Side-chain changes in a minibinder against a nucleotidyltransferase domain

The target, a nucleotidyltransferase domain-containing protein from Eubacteriales: MHSNKLVGDGKLDPLLEELKNELQKVYGSHLRSIILFGSYARGDYDPESDIDIMVLVDLDDAGQRQFSNALVEKVADIFIKYGVLISVIDSNYKDFNSRASYVPFYKNVIREGVVVYAV

The starting binder, 82 residues long: DKEEKIEEIKKEIKKIIKELIEKRRDQKKYFSKAAKGGDFKKNKEFLMKDYKELKIDDEEFNRIRPFLRVLSKLFLEAKKRQ

Folding the sequences together gives this model.
């Protein structure tokens, strides 16, 4: 999985930087990684494509739900500002890493993903 | 008034985005449960097919996206008239 610096010919850089900053405000120290995947990571997106984002946190399902409203607020703000829908999935960092070898969805995220943020 | 209408549009956008996030979480749980099934080879083939067809582009999401774009346009137009 590679660090990203030029997605969509760099046109997404302001959006991705803002997303990173806003997700840090949402999760604080619980935030472990932000991974861009899907058509934007592969480079085969079209104008109708969502931006697919995996957010890895050190929170279980209950903890993730506690941040749902704050997450929705930030995704909505970005959608209104940029006109682009972010399809976000939050997951437990340890669960993701431990299951990546046999859950096909997670394997694809690792294979094609572009790291936006990692700690 | 005008500010109240802007906030109502924003509230609808947030409601729809919340529903989309919850659907993605349900899809995540489905994939995790299927992967733990007894016949891993069959579960793998099933999951790979569903993954390709179950991205956020399913029929329900395709009906919602144009509505979201209309709401975003209405919000931006209402803000500009201030």
């Amino acid at each position: 999985m590679h660090s990203n610096k030029l997605v969509g010919d760099g046109k997404l850089d302001p959006l991705l930087e803002e997303l990173k900053n806003e997700l840090q405000k949402v999760y604080g120290s619980h935030l472990r990684s932000i991974i861009l995947f899907g058509s934007y990571a592969r480079g085969d997106y079209d104008p109708e494509s969502d931006i697919d984002i995996m957010v890895l946190v050190d929170l279980d399902d209950a903890g993730q739900r506690q941040f749902s409203n704050a997450l929705v607020e930030k995704v909505a703000d970005i959608f209104i500002k940029y006109g682009v829908l972010i399809s976000v999935i939050d997951s437990n960092y340890k669960d993701f890493n431990s299951r990546a070898s046999y859950v096909p969805f997670y394997k694809n995220v690792i294979r094609e993903g572009v790291v936006v943020y990692a700690v | 008034d005008k500010e109240e209408k802007i906030e109502e549009i924003k509230k609808e956008i947030k409601k729809i985005i919340k529903e989309l996030i919850e659907k993605r979480r349900d899809q995540k749980k489905y994939f995790s449960k299927a992967a733990k099934g007894g016949d891993f080879k069959k579960n793998k083939e099933f999951l790979m097919k569903d993954y390709k067809e179950l991205k956020i582009d399913d029929e329900e999401f395709n009906r919602i996206r144009p509505f979201l774009r209309v709401l975003s346009k209405l919000f931006l137009e209402a803000k500009k008239r201030q």

The site included a nonpolar stretch of the target running from Leu71 and Val72 to Phe79, Ile80 and Leu85, acidic residues such as Glu48, Asp50, Asp52 and Asp90, and a patch formed by Tyr102, Pro104 and Phe105. The binder's first helix lay along the nonpolar stretch, its second met the patch, and its third sat by Phe79.

All structures and effects came from comparing computer predictions, and none was measured. Each candidate was made from the best design so far, called the reference, and its changes were kept only if it did better.

1. Computed for Arg24Ile with Lys29His: weaker binding than the starting design. Binder Arg24 had formed a salt bridge with target Asp52 and a hydrogen bond to Ser87, which an isoleucine side chain cannot do. That loss may have outweighed removing the binder's Lys29 charge from beside target Arg65, but the candidate could not be placed reliably.

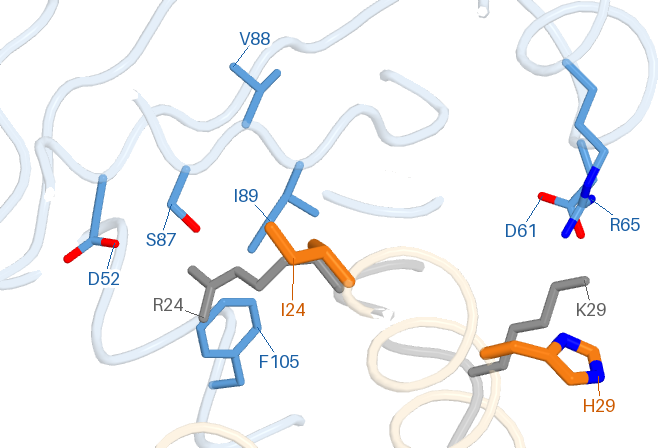
Arg24Ile and Lys29His near target Asp52, Arg65 and Ser87, with old side chains gray, new ones orange and target residues blue. Throughout, dashed lines are the polar contacts of just the one model drawn; the text counts only contacts that most of the models share.

2. Given Phe40Trp and Lys55Phe, the candidate was expected to roughly equal the reference in binding. The larger ring at binder position 40 kept target Tyr102 and also reached Pro104, to no evident benefit. The new phenylalanine in the binder's loop found no lasting partner.

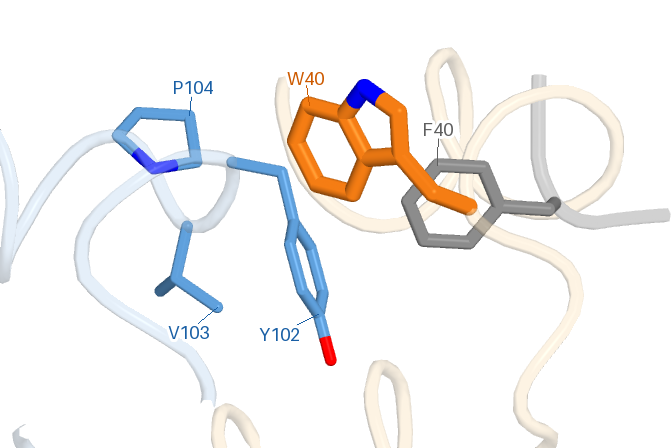
Phe40Trp beside target Tyr102 and Pro104, with the old binder laid onto the new pose.

3. What Ile21Tyr, Ala35Glu, Phe61Arg and Lys73Arg produced was tighter predicted binding. On the binder's first helix, Tyr21 still lay against target Leu71 and Val72 but added a hydrogen bond to Asp90, suiting a spot where nonpolar surface meets a charge. Binder Glu35 paired with target Arg99 and binder Arg61 with target Asp50, while position 73 stayed out of contact. No single change could be credited, and all four passed into the new reference.

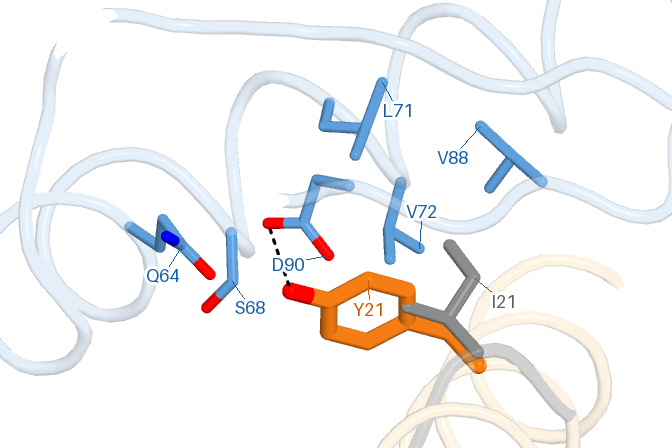
Ile21Tyr among target Ser68, Leu71, Val72 and Asp90.

4. Binding after Arg25Glu and Leu54Phe was predicted to be weaker. Binder Arg25 had bridged target Asp61 and Asp90, whereas glutamate lost both pairings and set a negative charge near Asp90. This reversal was the likelier cause, since binder Phe54 kept the contact with target Phe105 and added Ile89.

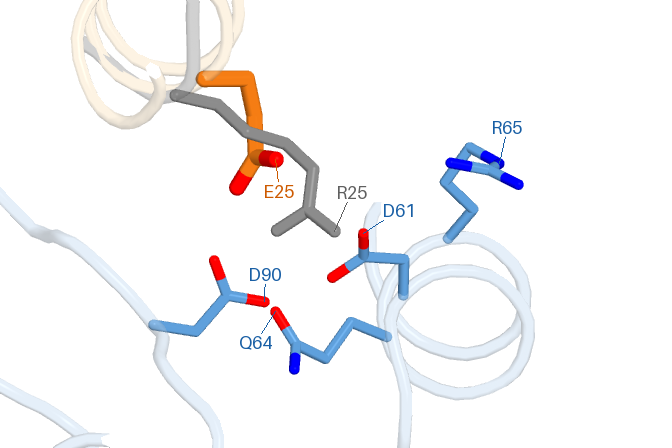
Arg25Glu near target Asp61, Gln64, Arg65 and Asp90.

5. Due to Ile13Val, Lys18Leu, Glu35Tyr and Ile56Ala, the modelled interaction was severely undermined. The binder shifted, losing the hydrogen bonds from position 18 to target Ser68 and Asn69 and the salt bridge from position 35 to target Arg99. Its Ala56 no longer reached target Leu85 or Ser87, although its Val13 stayed engaged. Several losses probably added up.

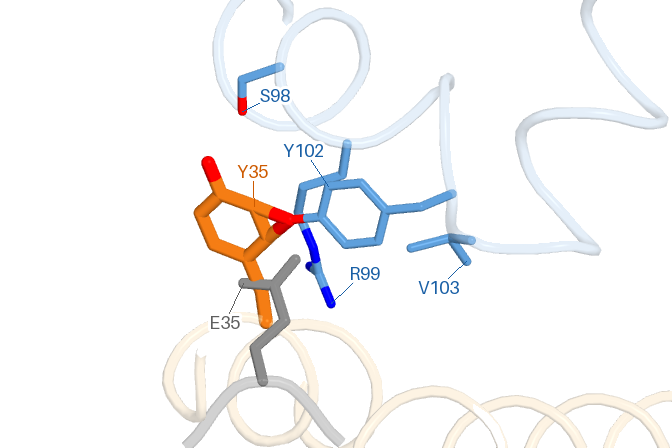
Glu35Tyr near target Arg99 and Tyr102.

6. Computed for Arg24Lys, Glu35Gln, Tyr51Leu and Arg65Phe: weaker binding to the target. Binder Lys24 still bonded to target Ser87, but the other three new side chains made no stable contact. Salt bridges to target Asp52, Arg99 and Glu48 vanished, as did the tyrosine's bonds to target Arg42 and Glu112. The pose also moved, leaving the individual effects unresolved.

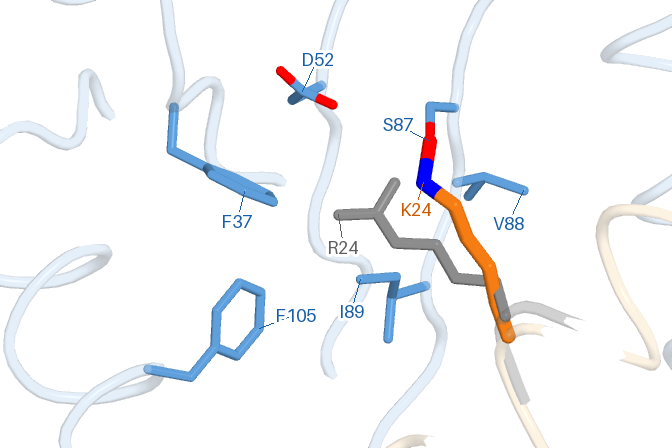
Arg24Lys near target Asp52, Ser87 and Ile89.

7. Given Lys10Asp, Lys14Asp, Tyr21Lys and Arg65Trp, the candidate was expected to fall far short of the reference in binding. No dependable pose emerged. Binder Lys14 had paired with target Glu73, which would probably repel an aspartate, and lysine at binder position 21 seemed a poor substitute for a ring resting on target Leu71 and Val72.

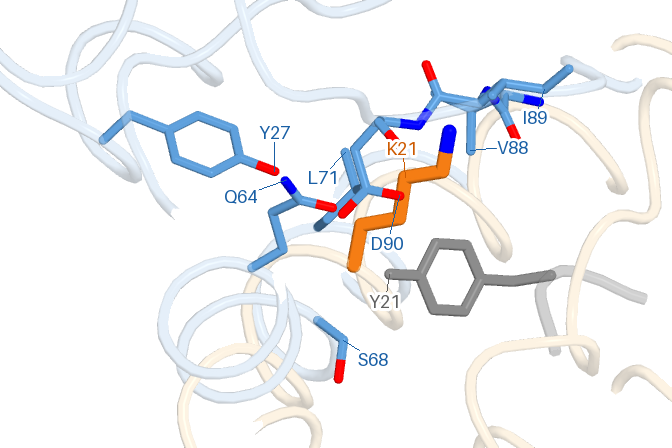
Tyr21Lys near target Ser68, Leu71 and Asp90, with the candidate laid onto the reference pose.

8. What Lys18Gln, Glu22Tyr, Tyr51Gly and Ile64Ser produced was essentially unaltered predicted binding. Glycine gave up all the contacts of binder Tyr51, including target Phe105 and Glu112, and serine let go of target Phe79. In the shifted pose, binder Gln18 and Tyr22 both hydrogen-bonded to target Asn69. Either the gains offset the losses, or the lost contacts had mattered little.

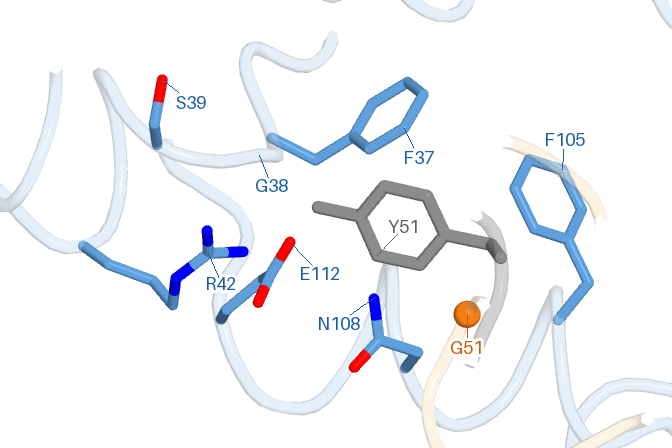
Tyr51Gly near target Phe37, Arg42, Phe105 and Glu112.

9. Binding after Ile13Met, Tyr21Phe, Lys55Glu and Ile56Leu was computed to be much weaker. Phenylalanine lacks the hydroxyl with which binder Tyr21 could bond to target Asp90, and binder Glu55 may have brought a like charge near target Asp52. Two nonpolar contact residues also changed shape, and without a reliable pose the cause remained uncertain.

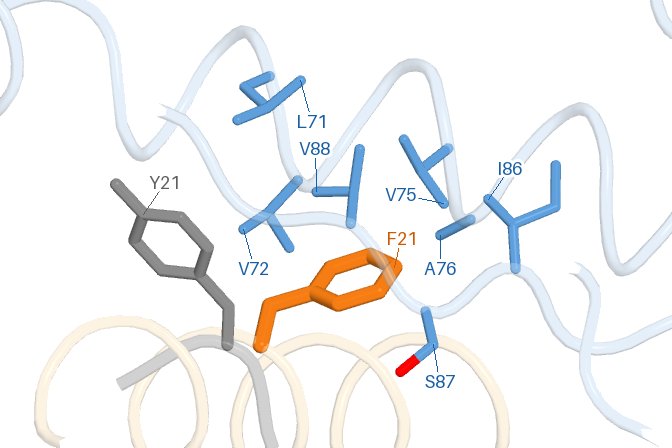
Tyr21Phe with target Leu71, Val72 and Val88.

10. Due to Lys14Gln, Arg24Tyr, Lys28Arg and Ile56Phe, the predicted interaction was greatly weakened. In the reference, binder Lys14, Arg24 and Lys28 had made polar links to target Glu73, Ser87 and Gln64 respectively, and binder Ile56 had rested on target Leu85. Lost charges and bulkier side chains plausibly spoiled this fit, though the new arrangement was too uncertain to tell.

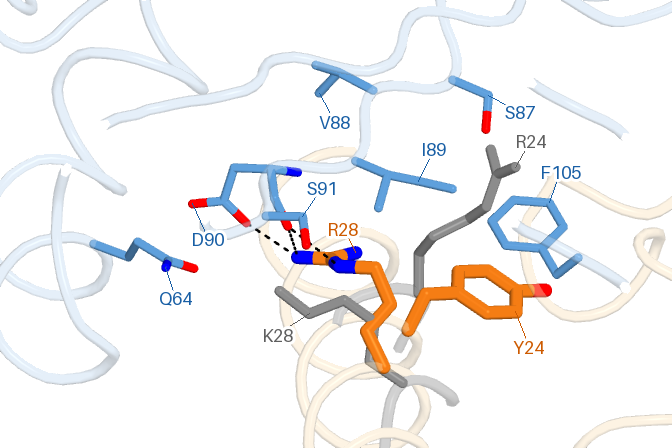
Lys28Arg and Arg24Tyr with target Gln64, Ser87, Ile89 and Asp90.

11. Computed for Lys2Val with Arg65Phe: much tighter binding. Position 65, on the binder's third helix, exchanged a salt bridge with target Glu48 for packing against target Phe79, and backbone hydrogen bonds from the binder to target Arg99 and Asp50 appeared elsewhere. Binder position 2 made no contact before or after, so the aromatic pairing was the likelier source. The same phenylalanine had found no partner in the shifted pose of candidate 6, suggesting that its value depended on its surroundings. Both changes entered the new reference.

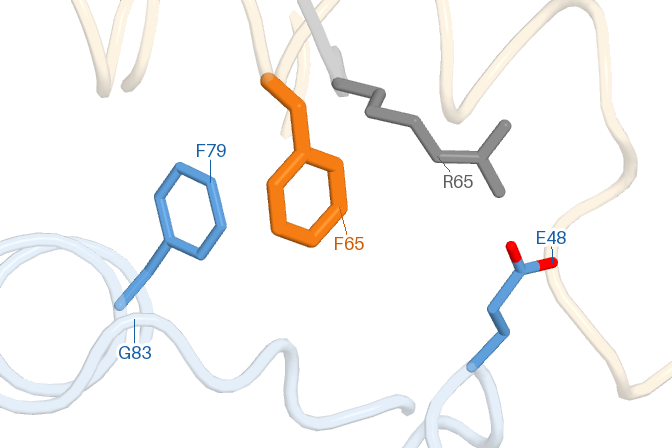
Arg65Phe near target Glu48, Phe79 and Gly83.

12. Given Arg24Lys and Lys49Met, the candidate was expected to bind about as well as the new reference. Binder Lys24 preserved both the positive charge and the hydrogen bond to target Ser87, while binder position 49 remained off the interface. This hinted that Arg24Lys had not been the main problem in candidate 6.

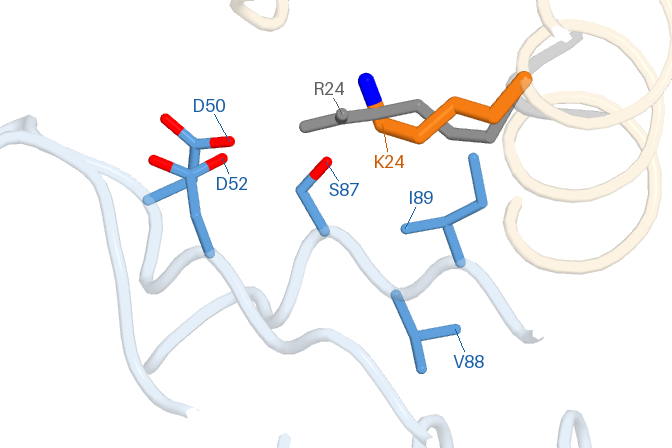
Arg24Lys near target Asp50, Asp52 and Ser87.

13. What Ile17Tyr, Tyr21Thr, Lys36Met and Ile64Phe produced was far weaker predicted binding. Binder Thr21 touched only target Val72, giving up Ser68, Leu71 and Asp90, and binder Met36 lost target Tyr102. The new rings at binder positions 17 and 64 both found nonpolar partners, but the bond from binder Arg24 to target Ser87 disappeared. A poorer fit along the first helix was a reasonable inference.

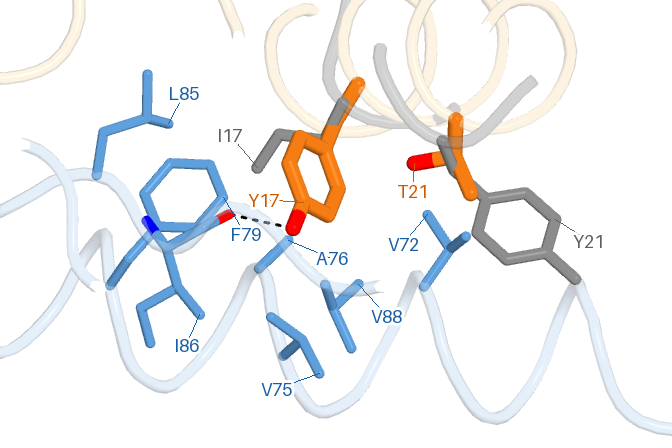
Ile17Tyr and Tyr21Thr near target Val72, Val75, Phe79 and Val88.

14. Binding after Leu20Asp, Arg24Tyr, Arg61His and Phe75Asn was modelled as much weaker, with no trustworthy pose. Binder Leu20 had grazed target Leu85 and binder Phe75 had covered target Ile80, so polar replacements probably suited neither spot. Removing the two arginines also put their hydrogen bonds to target Ser87 and the Glu48 backbone at risk.

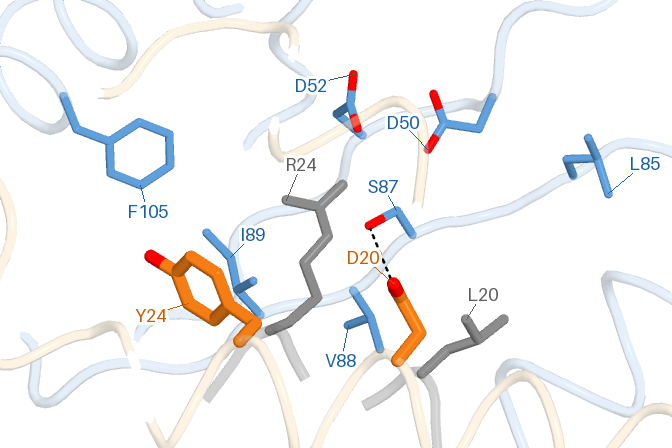
Arg24Tyr and Leu20Asp with target Asp52, Leu85 and Ser87.

15. Due to Lys10Ile, Ile17Lys, Lys33Glu and Tyr51Leu, the computed interaction was badly undermined. Binder Ile17 had nestled among target Val72, Val75, Ala76, Phe79 and Leu85, where burying a charge should be costly. It was the leading suspect, because binder positions 10 and 33 had only brushed the target and candidate 8 had managed without Tyr51. No reliable structure was available to support this reading.

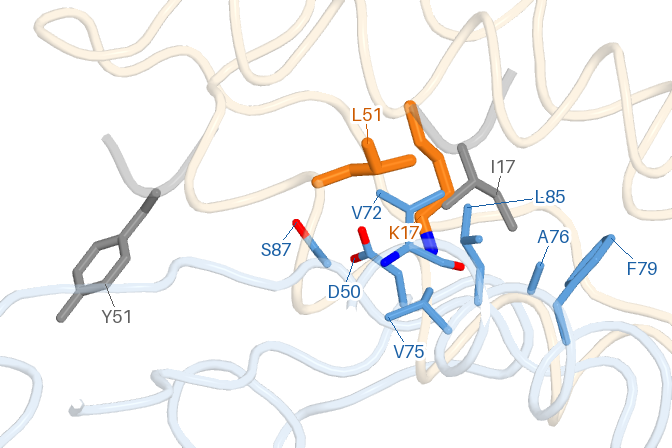
Ile17Lys and Tyr51Leu with target Val72, Val75, Phe79 and Leu85, the candidate laid onto the reference pose.

16. Given Phe31Leu and Asp57Tyr, the candidate was expected to roughly match the reference in binding. Binder Leu31 still leaned on target Phe105, so an aromatic ring seemed unnecessary there. Binder Tyr57 gained a hydrogen bond to target Ser87, but bonds to target Glu112 and Asp50 were lost elsewhere, perhaps cancelling the gain.

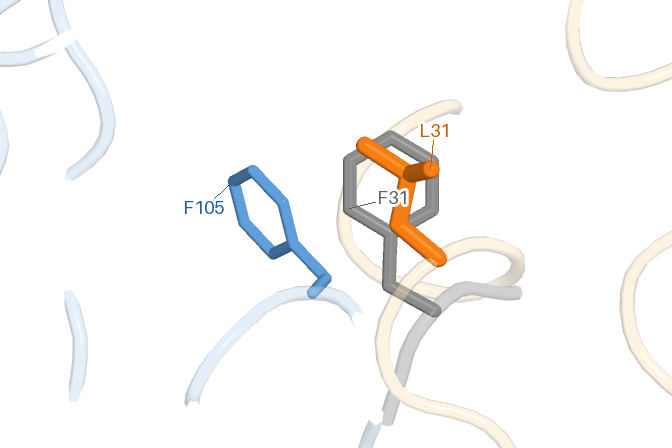
Phe31Leu beside target Phe105.

17. What Ile17Met and Phe31His produced was little change in predicted binding. Methionine kept binder position 17 nonpolar and in touch with target Val75, Ala76 and Leu85, which apparently sufficed. Binder His31 lost its hold on target Phe105, suggesting that this contact contributed little.

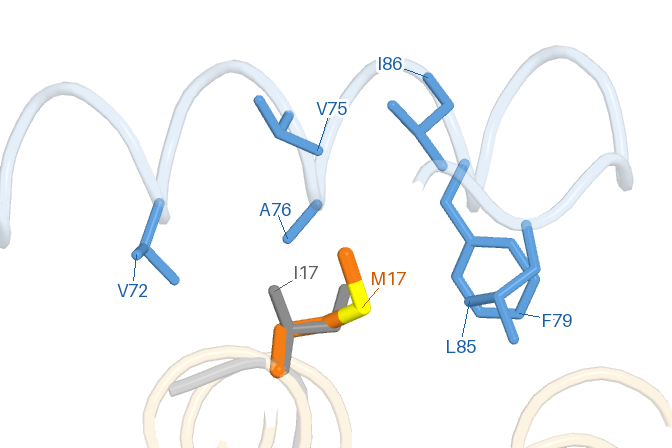
Ile17Met among target Val75, Ala76, Phe79 and Leu85.

18. Binding after Lys18Val, Tyr21His, Asp50Lys and Phe65Arg was predicted to be far weaker. Binder Val18 could not keep the hydrogen bonds to target Ser68 and Asn69, and binder His21 bonded to Ser68 but lost target Leu71 and Asp90. The binder's restored Arg65 left target Phe79 for Glu48, while its position 50 stayed out of contact. Damage on both the first and third helices probably contributed.

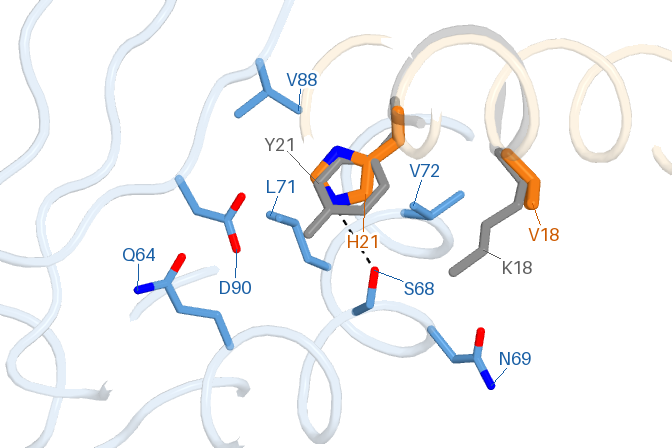
Tyr21His and Lys18Val near target Ser68, Asn69, Val72 and Asp90.

The best design overall was candidate 11, which carried Lys2Val, Ile21Tyr, Ala35Glu, Phe61Arg, Arg65Phe and Lys73Arg. It was predicted to bind far better than the starting design, through a confidently modelled interface.

Its sequence: DVEEKIEEIKKEIKKIIKELYEKRRDQKKYFSKAEKGGDFKKNKEFLMKDYKELKIDDEERNRIFPFLRVLSRLFLEAKKRQ

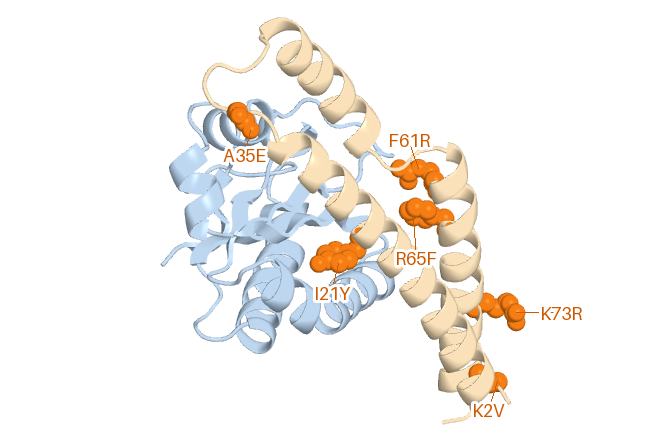
The whole final complex, with the target pale blue, the binder pale orange and side chains that differ from the start as orange spheres.

The predictions favored nonpolar cover for the target's surface from Val72 to Leu85. That meant isoleucine or methionine at binder position 17 and phenylalanine at 65 against target Phe79, with binder Ile13, Leu68 and Phe75 packing nearby. At binder position 21 they favored tyrosine, which combined packing with a hydrogen bond to target Asp90. Every candidate that replaced it fared far worse, although each carried other changes too.

Around this core, the predictions favored polar partners on the binder's first helix: arginine at 25 for target Asp61 and Asp90, arginine or lysine at 24 for target Ser87, lysine at 14 for target Glu73, and a hydrogen-bonding side chain at 18 for target Asn69. Binder Ile56 also seemed worth keeping, whereas positions 31 and 40 appeared tolerant. The changes to avoid, judging from candidates that each combined several, were acidic residues facing the target's acids, charged or polar groups on its nonpolar surface, and the loss of a long, basic side chain at binder position 24.